Designing a nanobody against an Hpt domain protein

The target is an Hpt domain-containing protein from Rhodobacterales. The site is a largely helical surface, with a hydrophobic patch bordered mostly by acidic side chains and an adjoining loop.

Target sequence: MMNEQMIPGIGRIRARFLEMLPDRLNELEDFFAEMQEDSLDMEALDQSQGILHKIAGTAGTLGLQELGDMARTCENNIVGLMKNGTPDLEQVFIDLGRFFAIAEEALEDWPVAQAKYA

Starting nanobody: QVQLQESGGGLVQAGGSLRLSCAASGNISRVYVMGWYRQAPGKERELVAGIVTRGVTYYADSVKGRFTISRDNAKNTVYLQMNSLKPEDTAVYYCAVDDPLADNLLGSDTYWGQGTQVTVSS

Here is the predicted structure of the unmutated complex.
């Protein structure tokens, strides 16, 4: 809904968010690197849903709606896995892969958006 | 469109090994999620192993420790190394590719191969 070009300072906030995003992706990658259905690491899942919660809560207001929506989906899946075993780790894995793809595209587009505010 | 070609299936005795390959071709720039599914007669298709672009892997409990998924990004190819095969592994194995960034008029972002038969004799 917000037009990033019409709101002073939003570009700097988005640039900071994107600057930090690779570290968040690395953390998520590390938490899931050895995750297995029969030996779920509940602390890794909890930290992962927290990372995704923050992304889901902020990305849309920064003009990164698709990233925020996918982060919300992944967050909900992880919470469900932790509470109920539903969805299972398979679904969590698939949607996390989709989240990574969307996040990496946002990072590839950033140099163009950065030039507008430099 | 994306085309997937599986190979490497066949008949093997229990305890043996097979290596499946899946080469992706067509209108693709980057494959984000690749996986192997299998379907035995009378059963639903299940995900056996998957790999995403950042290298995170998934394995079904029934194949953990016996199967290894890997990919060669230069060839757009994913492999499934299947060791210590059991009669229960008998199924048609399908390669699947998920590209959530695809602009597809048909509305599908998952592509499937035609399948390769794996038969494990006791």
């Amino acid at each position: 809904m917000m037009n990033e070009q019409m709101i002073p300072g939003i570009g700097r906030i988005r640039a900071r968010f994107l600057e930090m995003l690779p570290d968040r992706l690395n953390e998520l990658e590390d938490f899931f690197a050895e995750m297995q259905e029969d030996s779920l690491d509940m602390e890794a899942l909890d930290q992962s849903q927290g990372i995704l919660h923050k992304i889901a809560g902020t990305a849309g207001t920064l003009g990164l709606q698709e990233l925020g929506d996918m982060a919300r989906t992944c967050e909900n899946n992880i919470v469900g896995l932790m509470k109920n075993g539903t969805p299972d780790l398979e679904q969590v894995f698939i949607d996390l892969g989709r989240f990574f793809a969307i996040a990496e595209e946002a990072l590839e587009d950033w140099p163009v958006a950065q030039a507008k505010y430099a | 469109q994306v085309q997937l070609q599986e190979s490497g299936g066949g008949l093997v005795q229990a305890g043996g090994s097979l290596r499946l390959s899946c080469a992706a071709s067509g209108n693709i720039s980057r494959v984000y999620v690749m996986g192997w599914y299998r379907q035995a007669p009378g059963k639903e298709r299940e995900l056996v192993a998957g790999i995403v672009t950042r290298g995170v892997t998934y394995y079904a409990d029934s194949v953990k420790g016996r199967f290894t998924i890997s990919r060669d990004n230069a060839k757009n190819t994913v492999y499934l190394q299947m060791n210590s095969l059991k009669p229960e592994d008998t199924a048609v194995y399908y390669c699947a590719v998920d590209d959530p960034l695809a602009d597809n008029l048909l509305g599908s972002d998952t592509y499937w191969g035609q399948g390769t038969q794996v038969t494990v004799s006791s």

Residues are numbered sequentially along each chain, without an antibody numbering scheme. Every structure and binding outcome here is computed, not measured. Each mutant is compared with the parent, the best design so far, and all edits are in the binder.

Problem 1. Tyr58 in CDR2 rests against target Leu89, Glu90 and Phe93. What does Tyr58Lys do? Solution. It is expected to reduce affinity sharply, and the binder can no longer be placed reliably. Lysine could in principle pair with target Glu90, but probably cannot replace a broad ring on this hydrophobic surface.

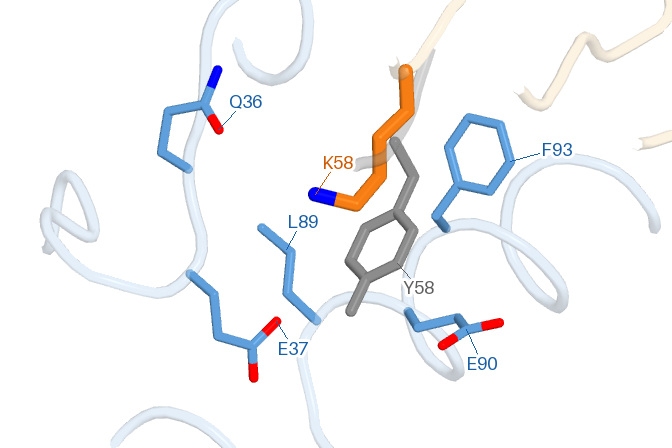
Tyr58Lys beside target Leu89, Glu90 and Phe93, with the old side chain gray, the new one orange and target residues blue. Throughout, dashed lines are the polar contacts of just the one model drawn; a bond that most other predictions lack is treated as absent in the text.

Problem 2. In CDR2, Arg54 lies against target Leu25 and Phe100, hydrogen-bonds to Asn26 and forms salt bridges with Glu29 and Glu104. Val56 touches target Glu29, Phe32 and Phe93. How do Arg54Trp and Val56Ile fare? Solution. A large drop in affinity is expected, with no dependable pose. Losing the positive charge between the glutamates is a likely cause, though the edits are not separated.

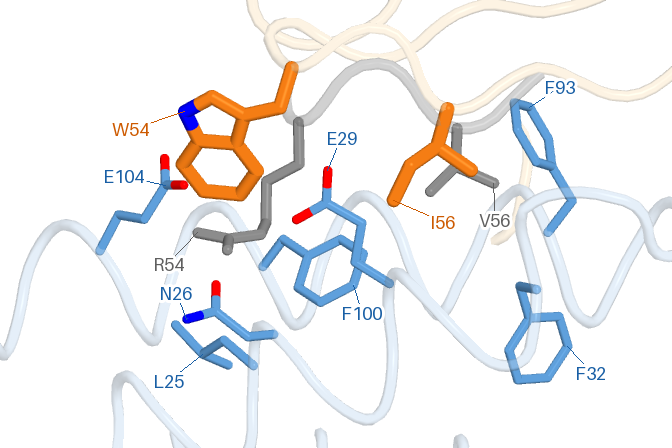
Arg54Trp and Val56Ile on the parent's pose, near target Glu29, Phe100 and Glu104.

Problem 3. Gly50 in CDR2 grazes target Phe93, which Val56 and Tyr58 also contact. What follows from Gly50Arg, Val56Leu and Tyr58Thr? Solution. The mutant is expected to reduce affinity greatly, and its placement is uncertain. Arginine may crowd the interface, while threonine probably leaves uncovered the surface that tyrosine filled.

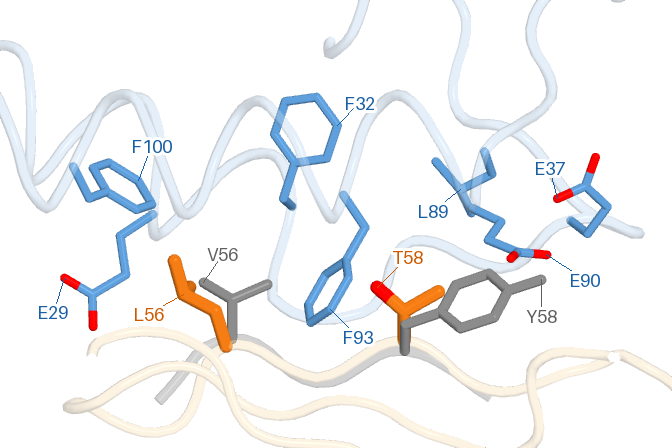
Val56Leu and Tyr58Thr on the parent's pose, near target Phe32, Leu89 and Phe93.

Problem 4. Val52 in CDR2 sits against target Phe93, Gly97 and Phe100. What is the effect of Val52Ile? Solution. It is expected to enhance affinity, and becomes the parent. Isoleucine keeps the same partners, and its extra carbon probably fills the space over the target's glycine better. Elsewhere, binder Thr57 gains a backbone hydrogen bond to target Gln36, and framework Asp61 and Lys64 lose, respectively, an unfavorable approach to target Asp38 and a salt bridge with it.

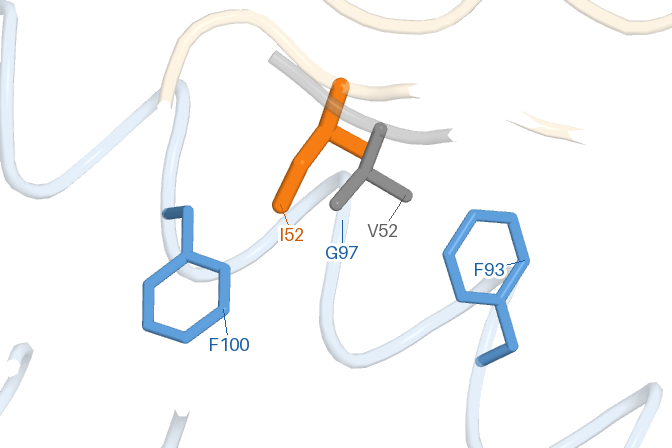
Val52Ile with target Phe93, Gly97 and Phe100.

Problem 5. Thr53 in CDR2 has no lasting contact with the target. Does Thr53Pro matter? Solution. Expected affinity is essentially unchanged, so the parent stays. Proline makes no stable contact either, and the loop seems to tolerate its restricted backbone.

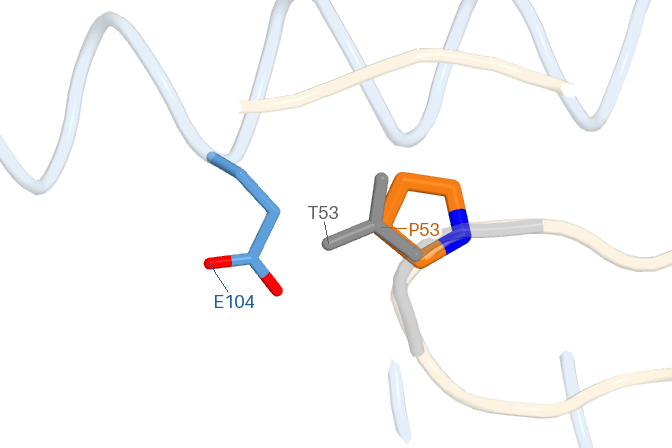
Thr53Pro near target Glu104.

Problem 6. In CDR2, Ile51 brushes target Phe93 and the Tyr59 backbone hydrogen-bonds to target Gln36, while Thr110 in CDR3 makes no regular contact. What do Ile51Trp, Tyr59Gly and Thr110Val do? Solution. They are expected to reduce affinity severely. None of the new residues engages the target steadily, and binder positions 57 and 59 lose their bonds to target Gln36. A bulky tryptophan or a flexible glycine may unsettle CDR2.

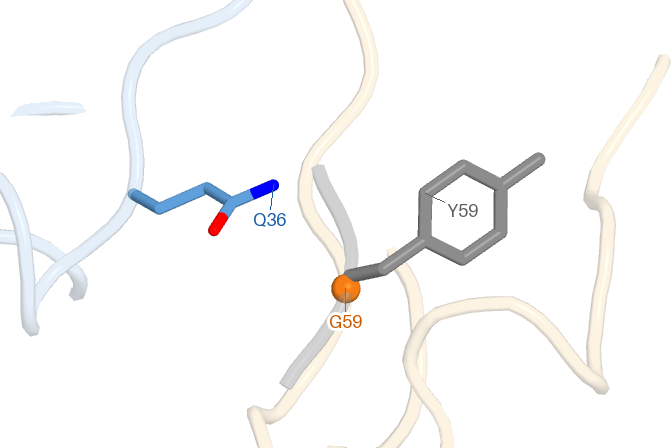
Tyr59Gly beside target Gln36.

Problem 7. Gly50 skims target Phe93, Val56 meets target Glu29 and Phe32, and Pro100 in CDR3 leans on target Arg98 and Ala101. How do Gly50Asp, Val56Asp and Pro100Val fare? Solution. Affinity is expected to fall steeply, and no convincing pose emerges. The aspartates would bring negative charge close to aromatic rings and a glutamate, a plausibly poor match.

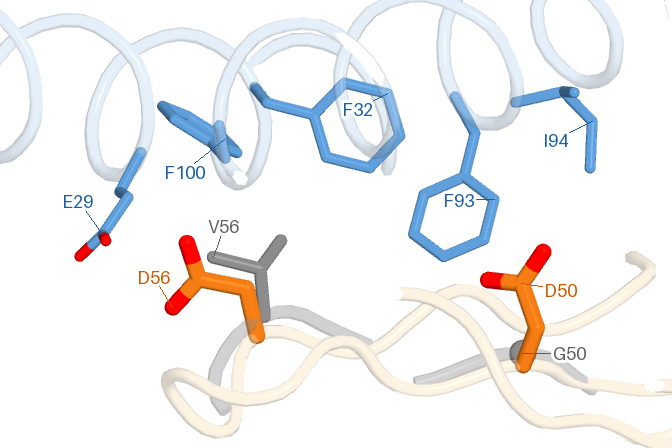
Val56Asp and Gly50Asp on the parent's pose, near target Glu29, Phe32 and Phe93.

Problem 8. Thr53 has no stable partner, Arg54 bridges target Glu29 and Glu104, and Val56 touches target Glu29 and Phe32. What comes of Thr53Lys, Arg54Phe and Val56Leu? Solution. This combination is expected to reduce affinity heavily, leaving the binding position unresolved. Phenylalanine cannot make arginine's polar bonds, and a lysine next door apparently does not compensate.

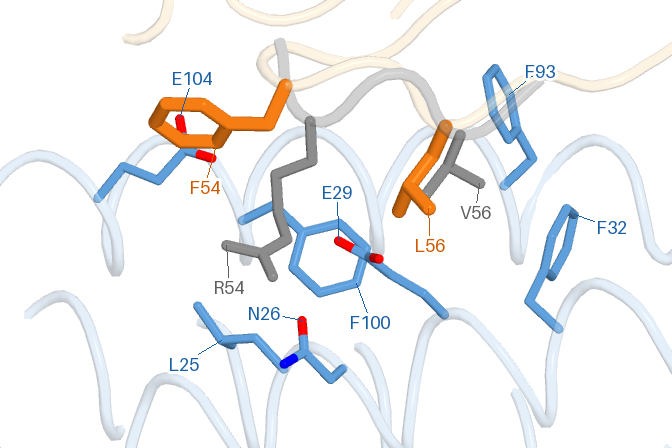
Arg54Phe and Val56Leu on the parent's pose, near target Asn26, Glu29 and Glu104.

Problem 9. Tyr32 in CDR1 has no consistent contact in this parent, while Tyr58 covers target Leu89, Glu90 and Phe93. What about Tyr32Lys with Tyr58Asp? Solution. A major loss of affinity is expected, without a trustworthy pose. Aspartate removes the ring and could repel target Glu90, though the lysine may share responsibility.

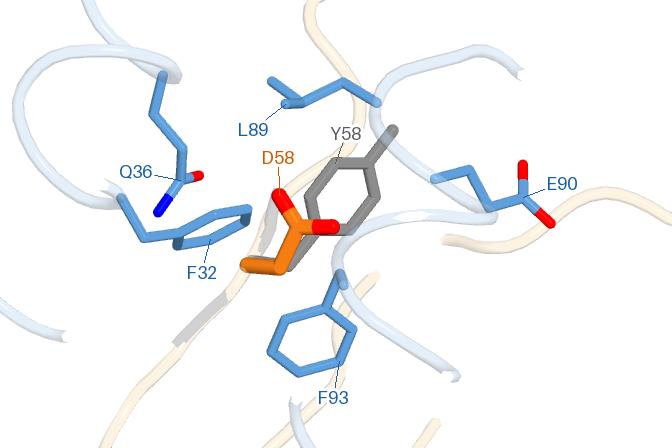
Tyr58Asp on the parent's pose, near target Leu89, Glu90 and Phe93.

Problem 10. Binder Tyr32 still lacks a steady partner. What happens when Tyr32Phe removes its hydroxyl? Solution. The edit is expected to reduce affinity. Phenylalanine also finds no partner; binder Thr57 loses its bond to target Gln36, which binder Lys64 now touches. These distant changes do not clearly explain the result.

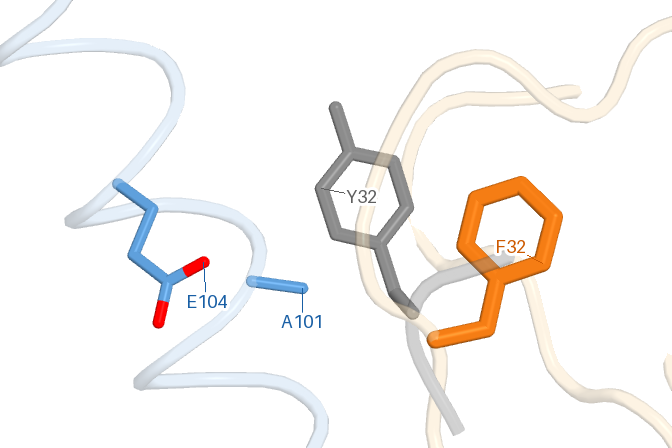
Tyr32Phe near target Ala101 and Glu104.

Problem 11. Arg30 in CDR1 forms a salt bridge with target Glu108, Ile52 contacts target Phe93, Gly97 and Phe100, and Tyr59 bonds to target Gln36. What do Arg30Leu, Ile52Val and Tyr59Asn do? Solution. Together they are expected to reduce affinity markedly. Leu30 touches target Ala101, Val52 reaches only target Phe93 and Leu96, and the backbone bonds to target Gln36 disappear. Lost charge pairing and thinner packing probably outweigh a new hydrogen bond from binder Thr53 to target Glu29.

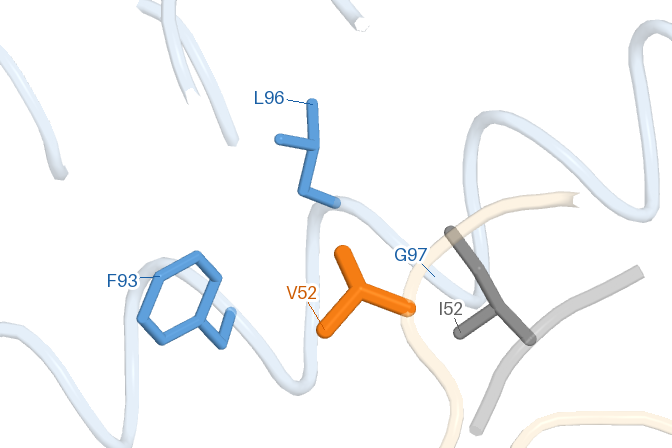
Ile52Val near target Phe93, Leu96 and Gly97, with the parent overlaid on the mutant's pose.

Problem 12. Val33 in CDR1 touches target Gly97, while Ala102 and Leu106 in CDR3 make no lasting contact. How do Val33Phe, Ala102Gly and Leu106Gly fare? Solution. They are expected to enhance affinity greatly, and all pass into the new parent. Binder Phe33 lies against target Phe93 and Ile94, and binder Tyr32 now reaches target Ile94 and Gly97. Binder Arg30 switches from target Glu108 to Glu105, and binder Asp98 loses its salt bridge with target Arg98. Wider hydrophobic coverage is a plausible reason, but the glycines, though without steady contacts, may help by reshaping CDR3.

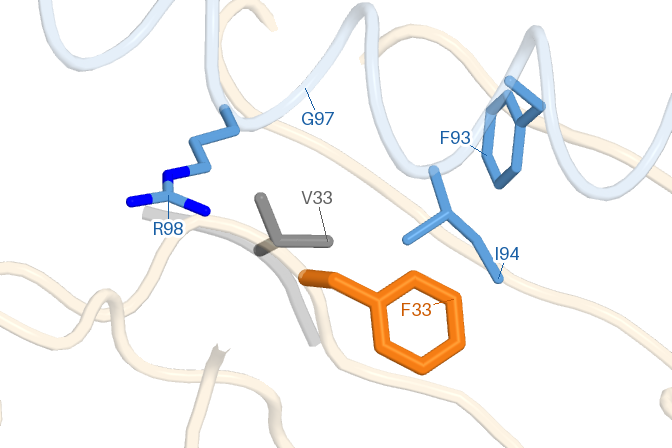
Val33Phe with target Phe93, Ile94, Gly97 and Arg98.

Problem 13. Tyr32 now rests on target Ile94, Gly97 and Arg98, and Leu101 in CDR3 has no regular partner. What follows from Tyr32Phe and Leu101Met? Solution. Little change in affinity is expected, and the parent stays. Binder Phe32 keeps tyrosine's contacts and Met101 adds none, suggesting that the ring does the work at position 32 in this parent.

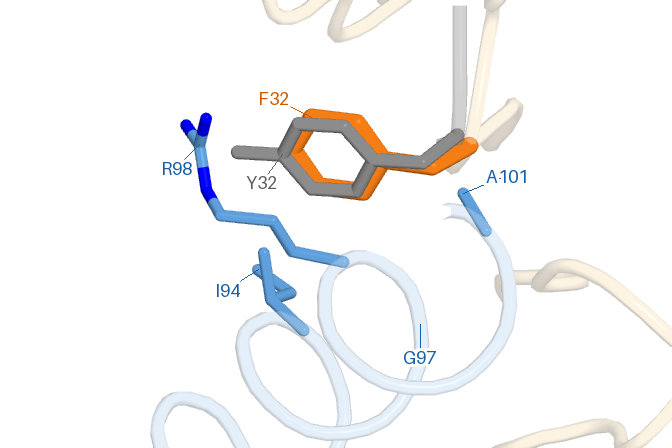
Tyr32Phe with target Ile94, Gly97 and Arg98.

Problem 14. Thr53 now hydrogen-bonds to the backbone of target Gly97 and touches target Phe100 and Ala101. Asp98 in CDR3 just reaches target Ile94. What do Thr53Pro and Asp98Lys do? Solution. The pair is expected to enhance affinity and is carried forward. Pro53 gives up the hydrogen bond but nestles against target Gly97, Phe100 and Ala101. Binder Lys98 lies along target Ile94, and Lys64 regains its salt bridge with target Asp38, although the backbone bonds to target Gln36 are lost. Closer packing and a charge better suited to an acidic target may both help; neither edit is isolated in this parent.

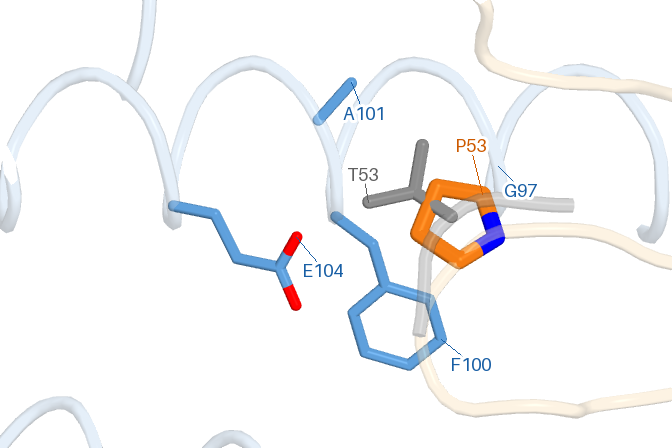
Thr53Pro with target Gly97, Phe100 and Ala101.

Problem 15. Ile52 contacts target Phe93, Leu96, Gly97 and Phe100, while Ile51 and Thr57 only graze target Phe93. How do Ile51Asn, Ile52Leu and Thr57Val fare? Solution. Lower affinity is expected. Leu52 keeps only target Phe93 and Gly97, Asn51 has no steady contact and Val57 remains marginal. Binder Phe33, Pro53 and Val56 also lose some packing, so leucine's different branching may fit less well, though the other edits could contribute.

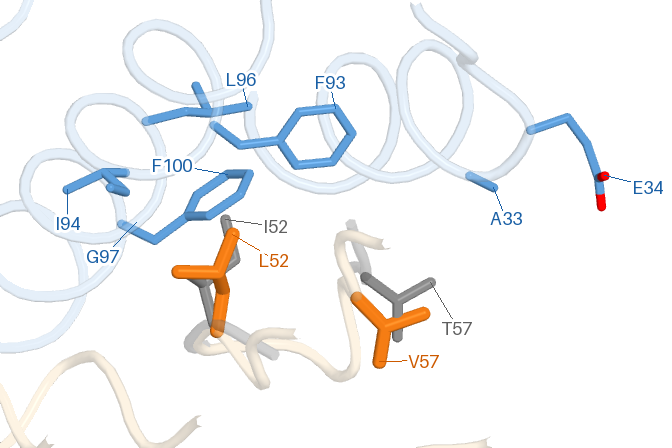
Ile52Leu and Thr57Val near target Phe93, Leu96, Gly97 and Phe100.

Problem 16. Arg54 retains its bonds to target Asn26, Glu29 and Glu104, and Tyr59 lightly touches target Gln36. What comes of Arg54His and Tyr59Thr? Solution. This mutant is expected to reduce affinity. His54 touches target Leu25, Phe100 and Glu104 but makes none of arginine's polar bonds, probably because it is shorter and mostly uncharged. Binder Lys64 also loses its salt bridge, and backbone bonds from Thr57 and Thr59 to target Gln36 apparently do not compensate.

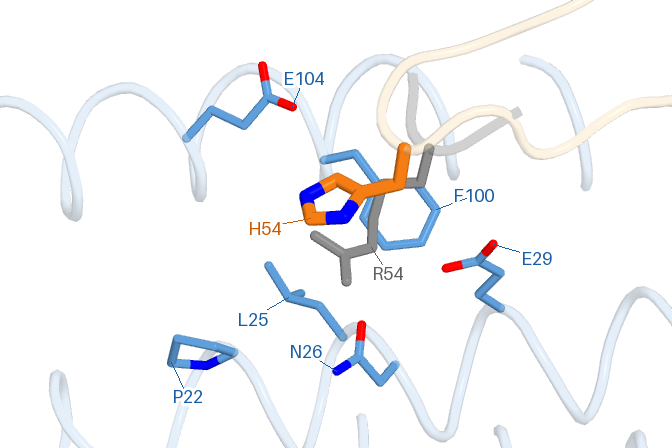
Arg54His with target Leu25, Asn26, Glu29, Phe100 and Glu104.

Problem 17. Gly50 and Thr57 brush target Phe93, and Asp109 in CDR3 brushes target Arg98. What do Gly50Tyr, Thr57Met and Asp109Gln do? Solution. Affinity is expected to decline. The pose shifts, yet none of the new side chains gains a firm contact. Binder Tyr32 leaves target Gly97 and Arg98, and binder Arg30 moves from target Glu105 to Glu104. Added bulk at position 50 may displace the binder.

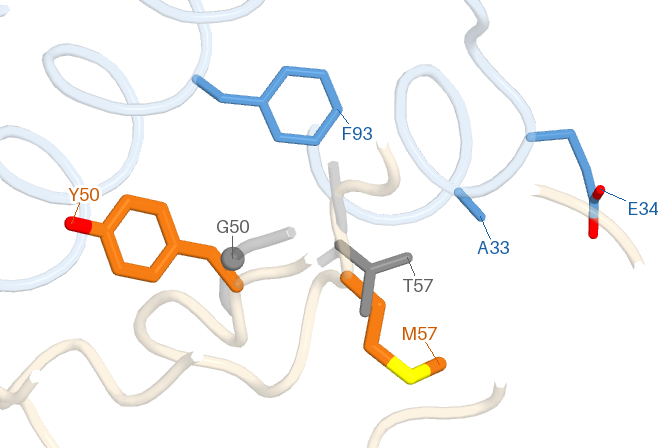
Thr57Met and Gly50Tyr near target Ala33, Glu34 and Phe93.

Problem 18. Ile51 makes only glancing contact with target Phe93. What is the effect of Ile51Lys? Solution. Expected affinity stays about level, and the parent is kept. Lysine is just as peripheral, which probably explains the tolerance. Binder Asp61 gains a hydrogen bond to the backbone of target Glu37, with no evident benefit.

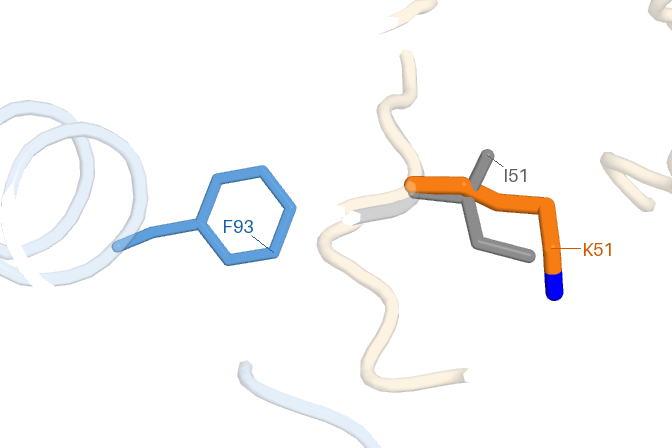
Ile51Lys near target Phe93.

The best design is mutant 14, carrying Val33Phe, Val52Ile, Thr53Pro, Asp98Lys, Ala102Gly and Leu106Gly. Its interface is predicted with confidence, and its expected affinity is far above that of the start.

Final sequence: QVQLQESGGGLVQAGGSLRLSCAASGNISRVYFMGWYRQAPGKERELVAGIIPRGVTYYADSVKGRFTISRDNAKNTVYLQMNSLKPEDTAVYYCAVKDPLGDNLGGSDTYWGQGTQVTVSS

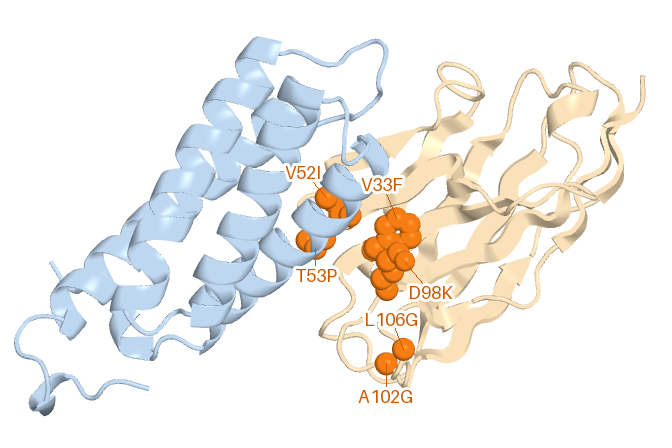
The final complex, with the target pale blue, the binder pale orange and side chains that differ from the start as orange spheres.

The predictions favor a binder that covers the target's hydrophobic patch around Phe93, Ile94, Gly97 and Phe100. On the binder, that means isoleucine at 52 and tyrosine at 58, the positions with the clearest evidence, supported by aromatic rings at 32 and 33, proline at 53 and valine at 56. At the acidic rim they favor arginine at 54, reaching target Glu29 and Glu104, with binder Arg30 and Lys64 paired to target Glu105 and Asp38. Binder Lys98 and the glycines at 102 and 106 belong to favored combinations, but their separate value is unknown.

The predictions argue against a charged or small residue at binder position 58, a ring in place of Arg54, anything larger than glycine at 50, and negative charge beside the target's glutamates. Much of this evidence comes from combined edits, so it favors the overall pattern more firmly than any one choice.